# Side-chain swaps in a nanobody against a zinc ribbon protein

The target is a putative zinc ribbon domain-containing protein from Chitinophagaceae, possibly a single domain of it. Its site combines helices rich in nonpolar side chains with loops bearing cysteines, prolines and charged residues.

Target sequence: MKNRQLCQSCSMPIEDPVLRGTQKDGSKSSEYCKYCYQDGAFVDPALTLDEMRSIVIRKMEENKIPEDIIEVAVSSLPHLKRWNQASLKR

Starting nanobody: EVQLVESGGGLVQPGRSLTLSCAASGFISDNIVHGWYRQAPGKQRELVAAIYDDIQYYADSVKGRFTISRDNAKNSIYLQMNSLRPEDTALYYCARFTFSPHGVLDVWGQGTQVTVSS

Computed backbone of the complex, before any changes:
Amino acid sequence: MKNRQLCQSCSMPIEDPVLRGTQKDGSKSSEYCKYCYQDGAFVDPALTLDEMRSIVIRKMEENKIPEDIIEVAVSSLPHLKRWNQASLKR
Amino acid sequence: EVQLVESGGGLVQPGRSLTLSCAASGFISDNIVHGWYRQAPGKQRELVAAIYDDIQYYADSVKGRFTISRDNAKNSIYLQMNSLRPEDTALYYCARFTFSPHGVLDVWGQGTQVTVSS
Repeated sequence: MKNRQLCQSCSMPIEDPVLRGTQKDGSKSSEYCKYCYQDGAFVDPALTLDEMRSIVIRKMEENKIPEDIIEVAVSSLPHLKRWNQASLKR
Repeated sequence: EVQLVESGGGLVQPGRSLTLSCAASGFISDNIVHGWYRQAPGKQRELVAAIYDDIQYYADSVKGRFTISRDNAKNSIYLQMNSLRPEDTALYYCARFTFSPHGVLDVWGQGTQVTVSS
């Protein structure tokens, strides 16, 4: 969130407002993308970190991203606000 | 929308060096996979180098000769190519990948030609 904006659920860049999710009042979210967050709630609130990790891995493999890169990329997911234990107060 | 523009290609003699640049019209990030791919005539496009955060990947054919780097302040990705060989001749593409539960959002440049010939 410093000088770049990433979805705090899936890490998609959301600098472009059309990619941002929506709050209950219809305003744009500054923290989540439209694929993860709509109307003030997560699109799939039951989605777990392990399931999100699996989805990201599969999509990267489909695009032939090297395994070493994939492992590093998915290791960043737990630090996003949606999944971060410190952000959630454990 | 993000656009990627490659530059720095050209005709060079074997053993020489070139630096390719990839300028992004949006932002680049430690949290996005950026890569350089190449495609020679009659061959499949292949990944040459990739960078994510502080991790770099290189194809075996270029290890020790090529270096990928990212400059977030300049919104640019670079490929330093040393000790060039005729088999490095190809159209080189810069690519960016972002991932979501719904799919991959990939962006590709138009490519810059590198020709290594005496």

All structures and binding effects here are predicted by computation, and none is measured in a laboratory. Each round makes one swap in the running best. Residues are numbered sequentially along each chain, without an antibody scheme.

## Round 1: H102R

What does arginine do in place of the binder's H102, in CDR3?

Computed binding stays about level. Histidine rests against target Y35 and hydrogen-bonds to its backbone. Arginine still touches Y35 but trades that bond for a salt bridge to target D44, apparently an even exchange. H102 stays.

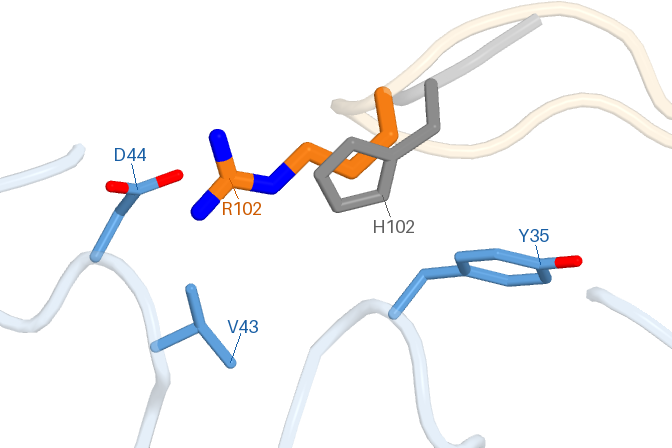
H102R, with the old side chain in gray, the new one in orange and target Y35, V43 and D44 in blue. Throughout, dashed lines are the polar contacts of just the one model drawn; the text goes by what most predictions agree on, which may be fewer bonds.

## Round 2: Y52I

What if Y52 in the binder's CDR2 becomes isoleucine?

The predicted effect is neutral. Both side chains meet target I69, V72 and A73, although binder V33 loses contact with target I65. This nonpolar helix face seems not to require an aromatic ring. Y52 is retained.

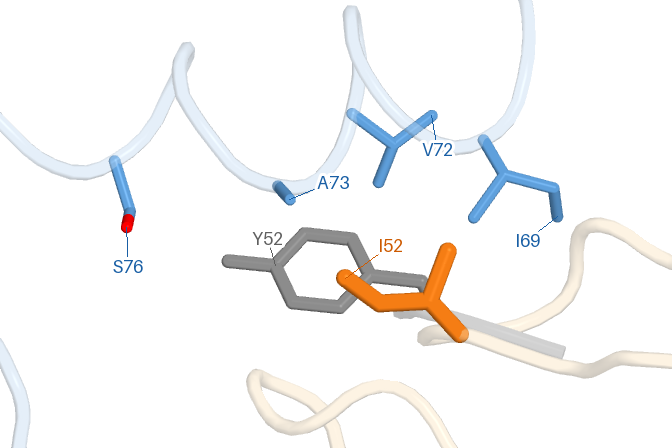
Y52I beside target I69, V72, A73 and S76.

## Round 3: V104L

How does leucine compare with the binder's V104, in CDR3?

Computed binding goes up sharply, and V104L enters the running best. Valine touches target K59, whereas leucine also reaches M60. Binder framework residue L47 picks up target K64 as well. The extra carbon probably extends the side chain far enough to cover more nonpolar surface on the helix.

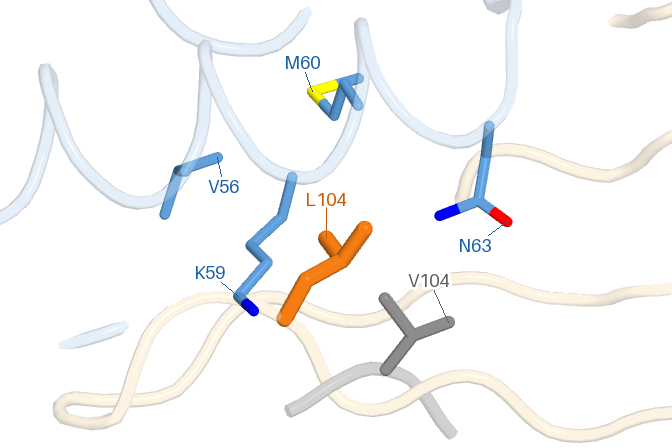
V104L with target V56, K59, M60 and N63.

## Round 4: Y52P

What happens with proline at binder position 52?

Y52P comes out far behind in the prediction and is dropped. In the running best, tyrosine lies against target V72 and A73. The proline variant cannot be placed reliably, so its contacts are unknown. Proline restricts the backbone and lacks an amide hydrogen, which may distort CDR2 in a way isoleucine does not.

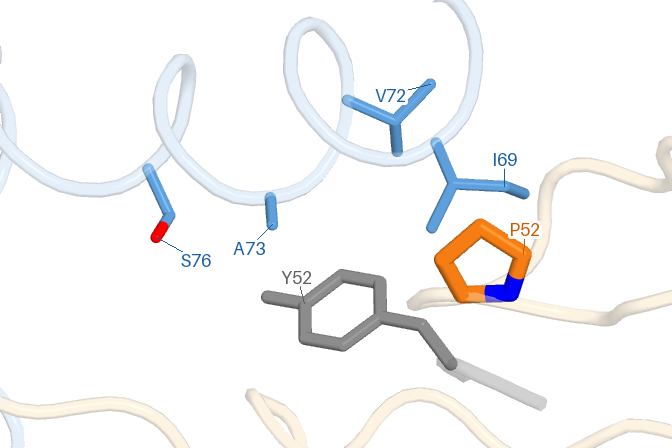
Y52P near target I69, V72, A73 and S76.

## Round 5: F27Y

What comes of turning F27, in the binder's CDR1, into tyrosine?

The prediction hardly moves. The ring's contact passes from target E15 to P13, and binder H102 gains a hydrogen bond to target D44. These rearrangements bring no clear net benefit, so F27 remains.

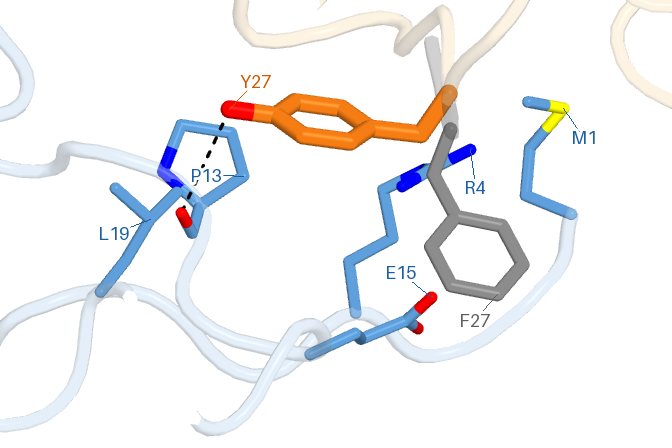
F27Y among target R4, P13, E15 and L19.

## Round 6: F99L

How does the binder fare with leucine replacing F99 in CDR3?

It is predicted to bind more tightly, and F99L is carried forward. Phenylalanine contacts target V56, M60, A73, V74 and L77, of which leucine here keeps A73 and L77. Binder F27 also moves from target E15 to L19. Reduced contact does not explain the gain, but a smaller nonpolar side chain may fit between the helices with less strain.

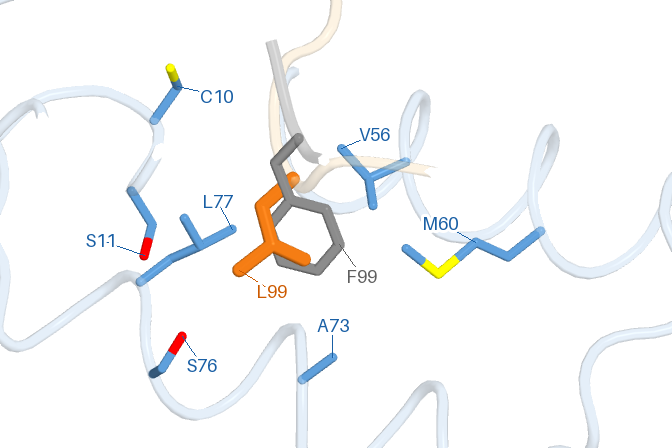
F99L with target V56, M60, A73 and L77.

## Round 7: L99W

And if the binder's L99 becomes tryptophan?

Computed binding goes down steeply, so L99 stays. Leucine meets target A73 and L77, while tryptophan spreads across C10, M52, V56, M60 and A73 and hydrogen-bonds to the C10 backbone. Despite the added contacts, the bulky ring probably crowds the site, which would fit leucine's advantage over phenylalanine.

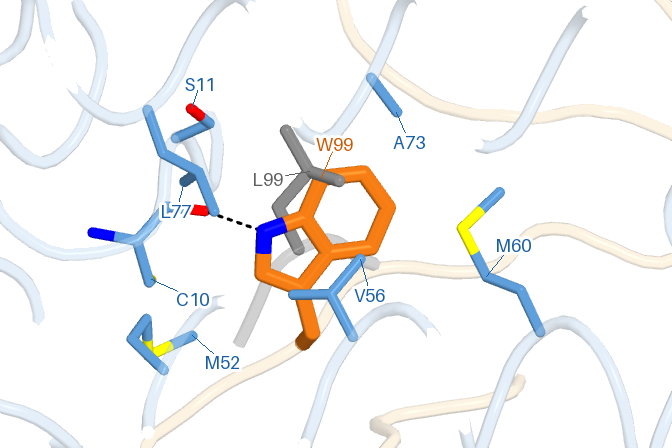
L99W amid target C10, M52, V56, M60, A73 and L77.

## Round 8: L99K

What does lysine do at the same binder position?

The predicted effect of L99K is negative, and leucine is kept. Lysine retains target L77, adds V56 and hydrogen-bonds to S11 and the A73 backbone. Those bonds may not repay the cost of taking a charge out of water into largely nonpolar surroundings.

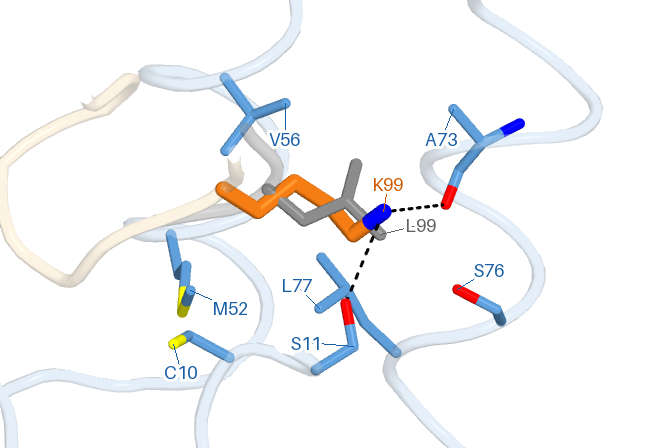
L99K with target S11, V56, A73 and L77.

## Round 9: I28R

What follows when I28 in the binder's CDR1 becomes arginine?

The variant is predicted to bind more weakly and is set aside. Isoleucine only grazes target R4 and P13. Arginine reaches target E15 but also brings its positive charge close to R4, so repulsion is a likely cause.

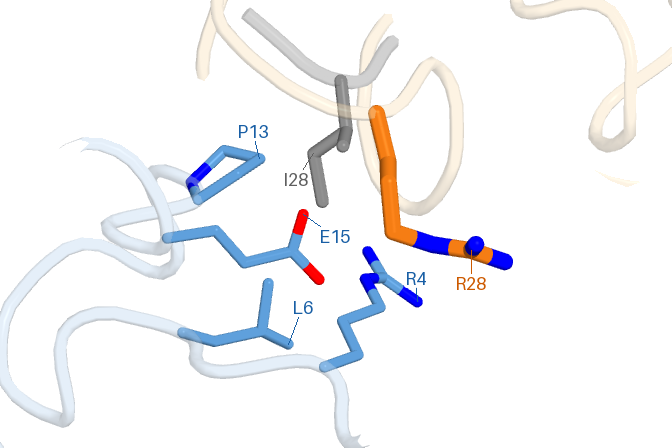
I28R near target R4, L6, P13 and E15.

## Round 10: Y57H

How does histidine serve in place of Y57, in the binder's CDR2?

Y57H comes out ahead in the prediction and joins the running best. Histidine preserves tyrosine's contact with target P66 and also touches and hydrogen-bonds to D68. Binder L47 gains target P66, while binder F27 loses target L19. A polar partner for the acidic D68 plausibly accounts for the improvement.

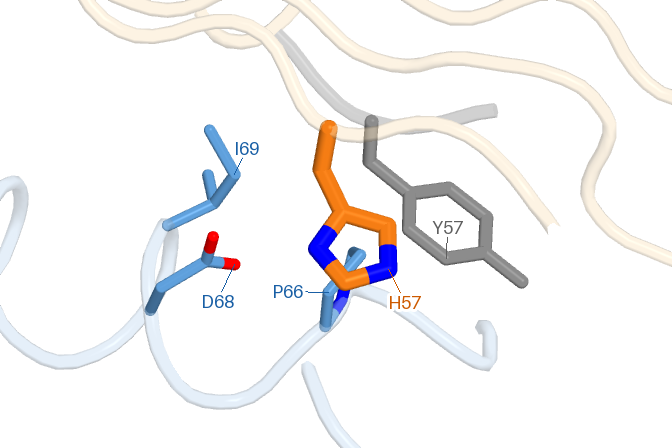
Y57H beside target P66, D68 and I69.

## Round 11: S29W

What if tryptophan replaces S29 in the binder's CDR1?

The predicted effect is strongly negative, and serine stays. Both residues touch target P13, but with tryptophan the binder shifts. Its T98 and S100 gain backbone hydrogen bonds to target K59, while contacts from H57 to target D68, T98 to target M12 and L99 to target V56 disappear. The ring seems too large for the original arrangement.

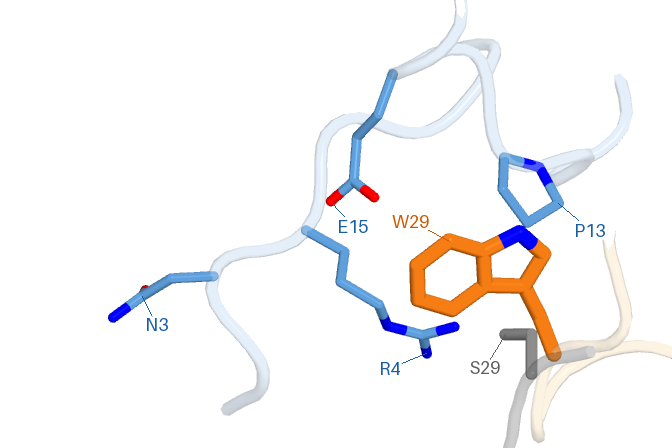
S29W with target N3, R4, P13 and E15.

## Round 12: N31I

What does isoleucine change at the binder's N31, also in CDR1?

Computed binding goes down a long way, and the swap is discarded. Isoleucine keeps asparagine's contact with target L6 and adds P13, but binder S29 loses P13 and binder L99 loses target M60. The branched side chain may unsettle how the loop sits.

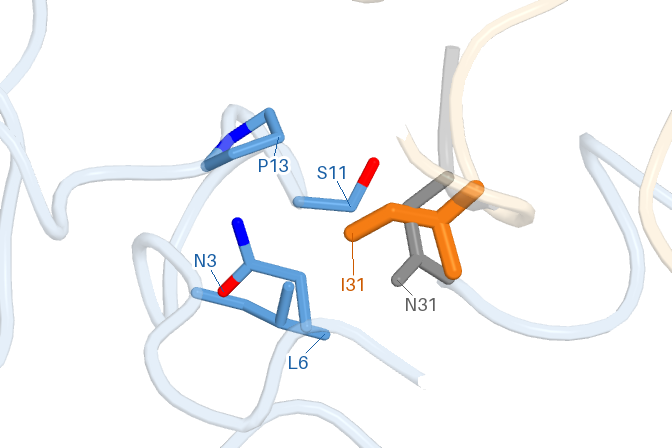
N31I near target N3, L6, S11 and P13.

## Round 13: I55A

What happens when I55, in the binder's CDR2, becomes alanine?

Predicted binding is essentially unchanged, so I55 remains. Isoleucine touches target I69 and V72, and alanine only V72. Binder Y52 also loses I69, but binder H57 takes it up, perhaps compensating.

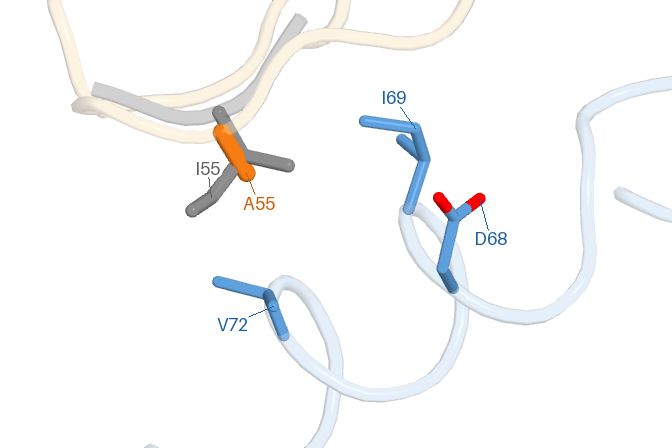
I55A beside target D68, I69 and V72.

## Round 14: N31P

How does proline fare at binder position 31?

N31P is predicted to bind far more weakly and is not kept. Asparagine's contact with target L6 gives way to a faint brush with R4. In CDR3, L99 loses target A73, and L105 loses target M12 and Y35. As with isoleucine, a changed CDR1 shape may disturb distant parts of the interface.

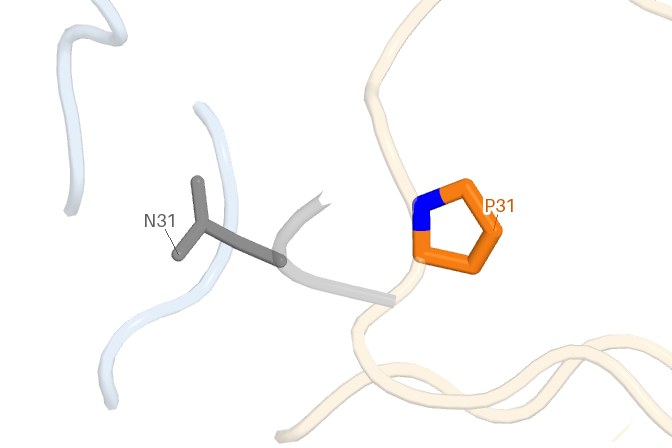
N31P, with the old binder laid onto the new pose and no target residue close enough to draw.

## Round 15: S29R

What does arginine do in place of the binder's S29?

It falls far behind in the prediction, leaving S29 in place. Serine's contact with target P13 is lost, and the new positive charge lies near target R4. Binder N31 also loses target L6, and binder P101 loses target C10. Repulsion probably contributes, though the tryptophan result suggests that bulk matters too.

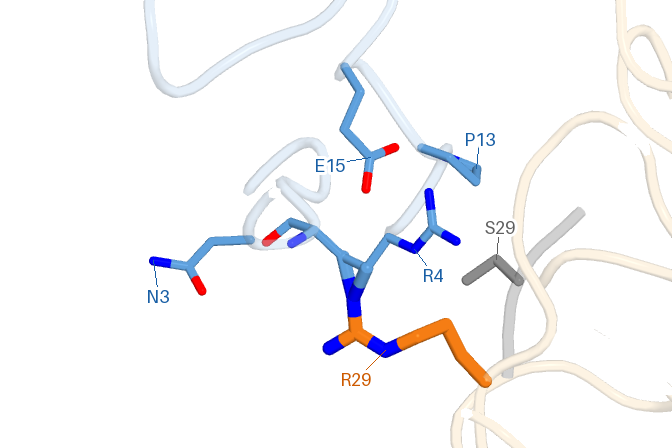
S29R among target N3, R4, P13 and E15.

## Round 16: F97T

What if F97 in the binder's CDR3 becomes threonine?

Computed binding drops heavily, and F97 is retained. Phenylalanine lies against target N63 and I65, whereas threonine touches M60 and I65 and hydrogen-bonds to N63. Binder H57 loses its hold on target D68, and binder I32 leaves target P13. The ring may fill space that keeps the other loops seated.

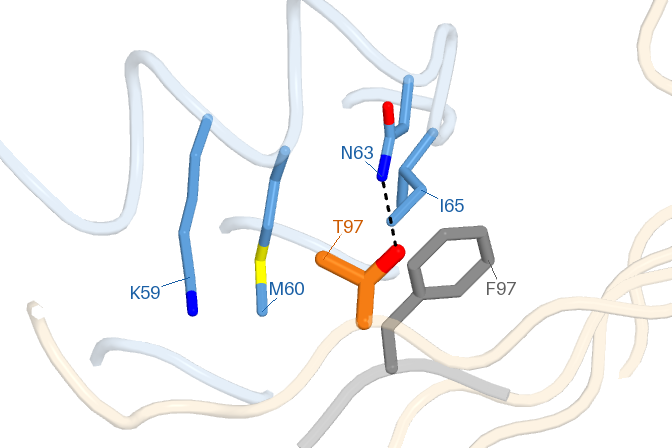
F97T with target K59, M60, N63 and I65.

## Round 17: I55L

How does leucine compare with the binder's I55?

The two come out about even in the prediction, and isoleucine stays. Leucine keeps target I69 and V72 and adds D68. Together with the alanine result, this suggests a position tolerant of different nonpolar shapes.

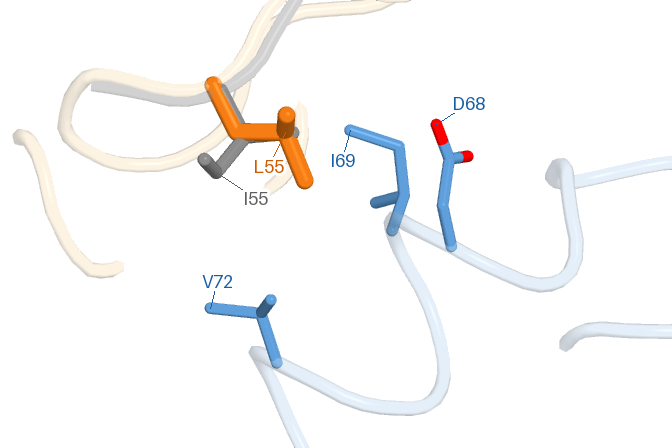
I55L against target D68, I69 and V72.

## Round 18: D53E

What comes of replacing D53, in the binder's CDR2, with glutamate?

Computed binding holds steady, so D53 is kept. Aspartate makes no lasting contact, and the longer glutamate merely skims target V72, probably too lightly to matter.

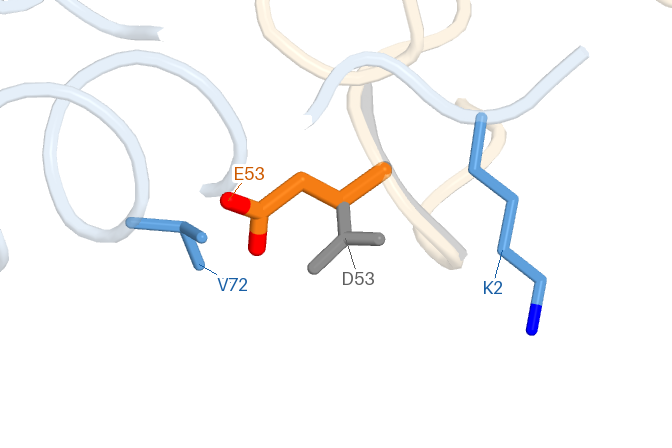
D53E near target K2 and V72.

## The design with V104L, F99L and Y57H

The best design overall carries V104L, F99L and Y57H. It is predicted to bind far more tightly than the start, and its interface is modelled with confidence.

Final sequence: EVQLVESGGGLVQPGRSLTLSCAASGFISDNIVHGWYRQAPGKQRELVAAIYDDIQHYADSVKGRFTISRDNAKNSIYLQMNSLRPEDTALYYCARFTLSPHGLLDVWGQGTQVTVSS

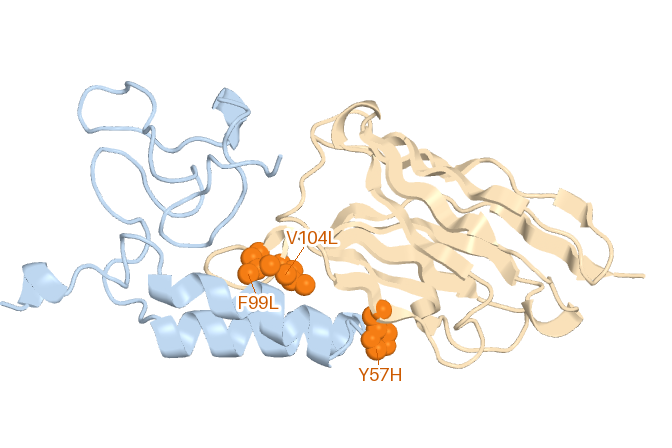
The whole final complex, with the target pale blue, the binder pale orange and the side chains that differ from the start as orange spheres.

What does this target want from a binder?

The predictions favor well-fitted nonpolar side chains in CDR3: leucine at 104 against target K59 and M60, leucine at 99 among target V56, M60, A73 and L77, and phenylalanine at 97 over target N63 and I65. Aromatic rings or lysine at 99 do worse, as does threonine at 97, even when they add contacts.

In CDR2, they favor histidine at 57, hydrogen-bonded to target D68, and tyrosine or isoleucine at 52 to cover target I69, V72 and A73. Binder positions 27, 53, 55 and 102 tolerate the alternatives tried.

In CDR1, the preference is for small polar residues, with S29 against target P13 and N31 against target L6. The predictions argue against bulk at binder position 29, isoleucine at 31, proline at 31 or 52, and arginine at 28 or 29, where it approaches the target's positively charged R4.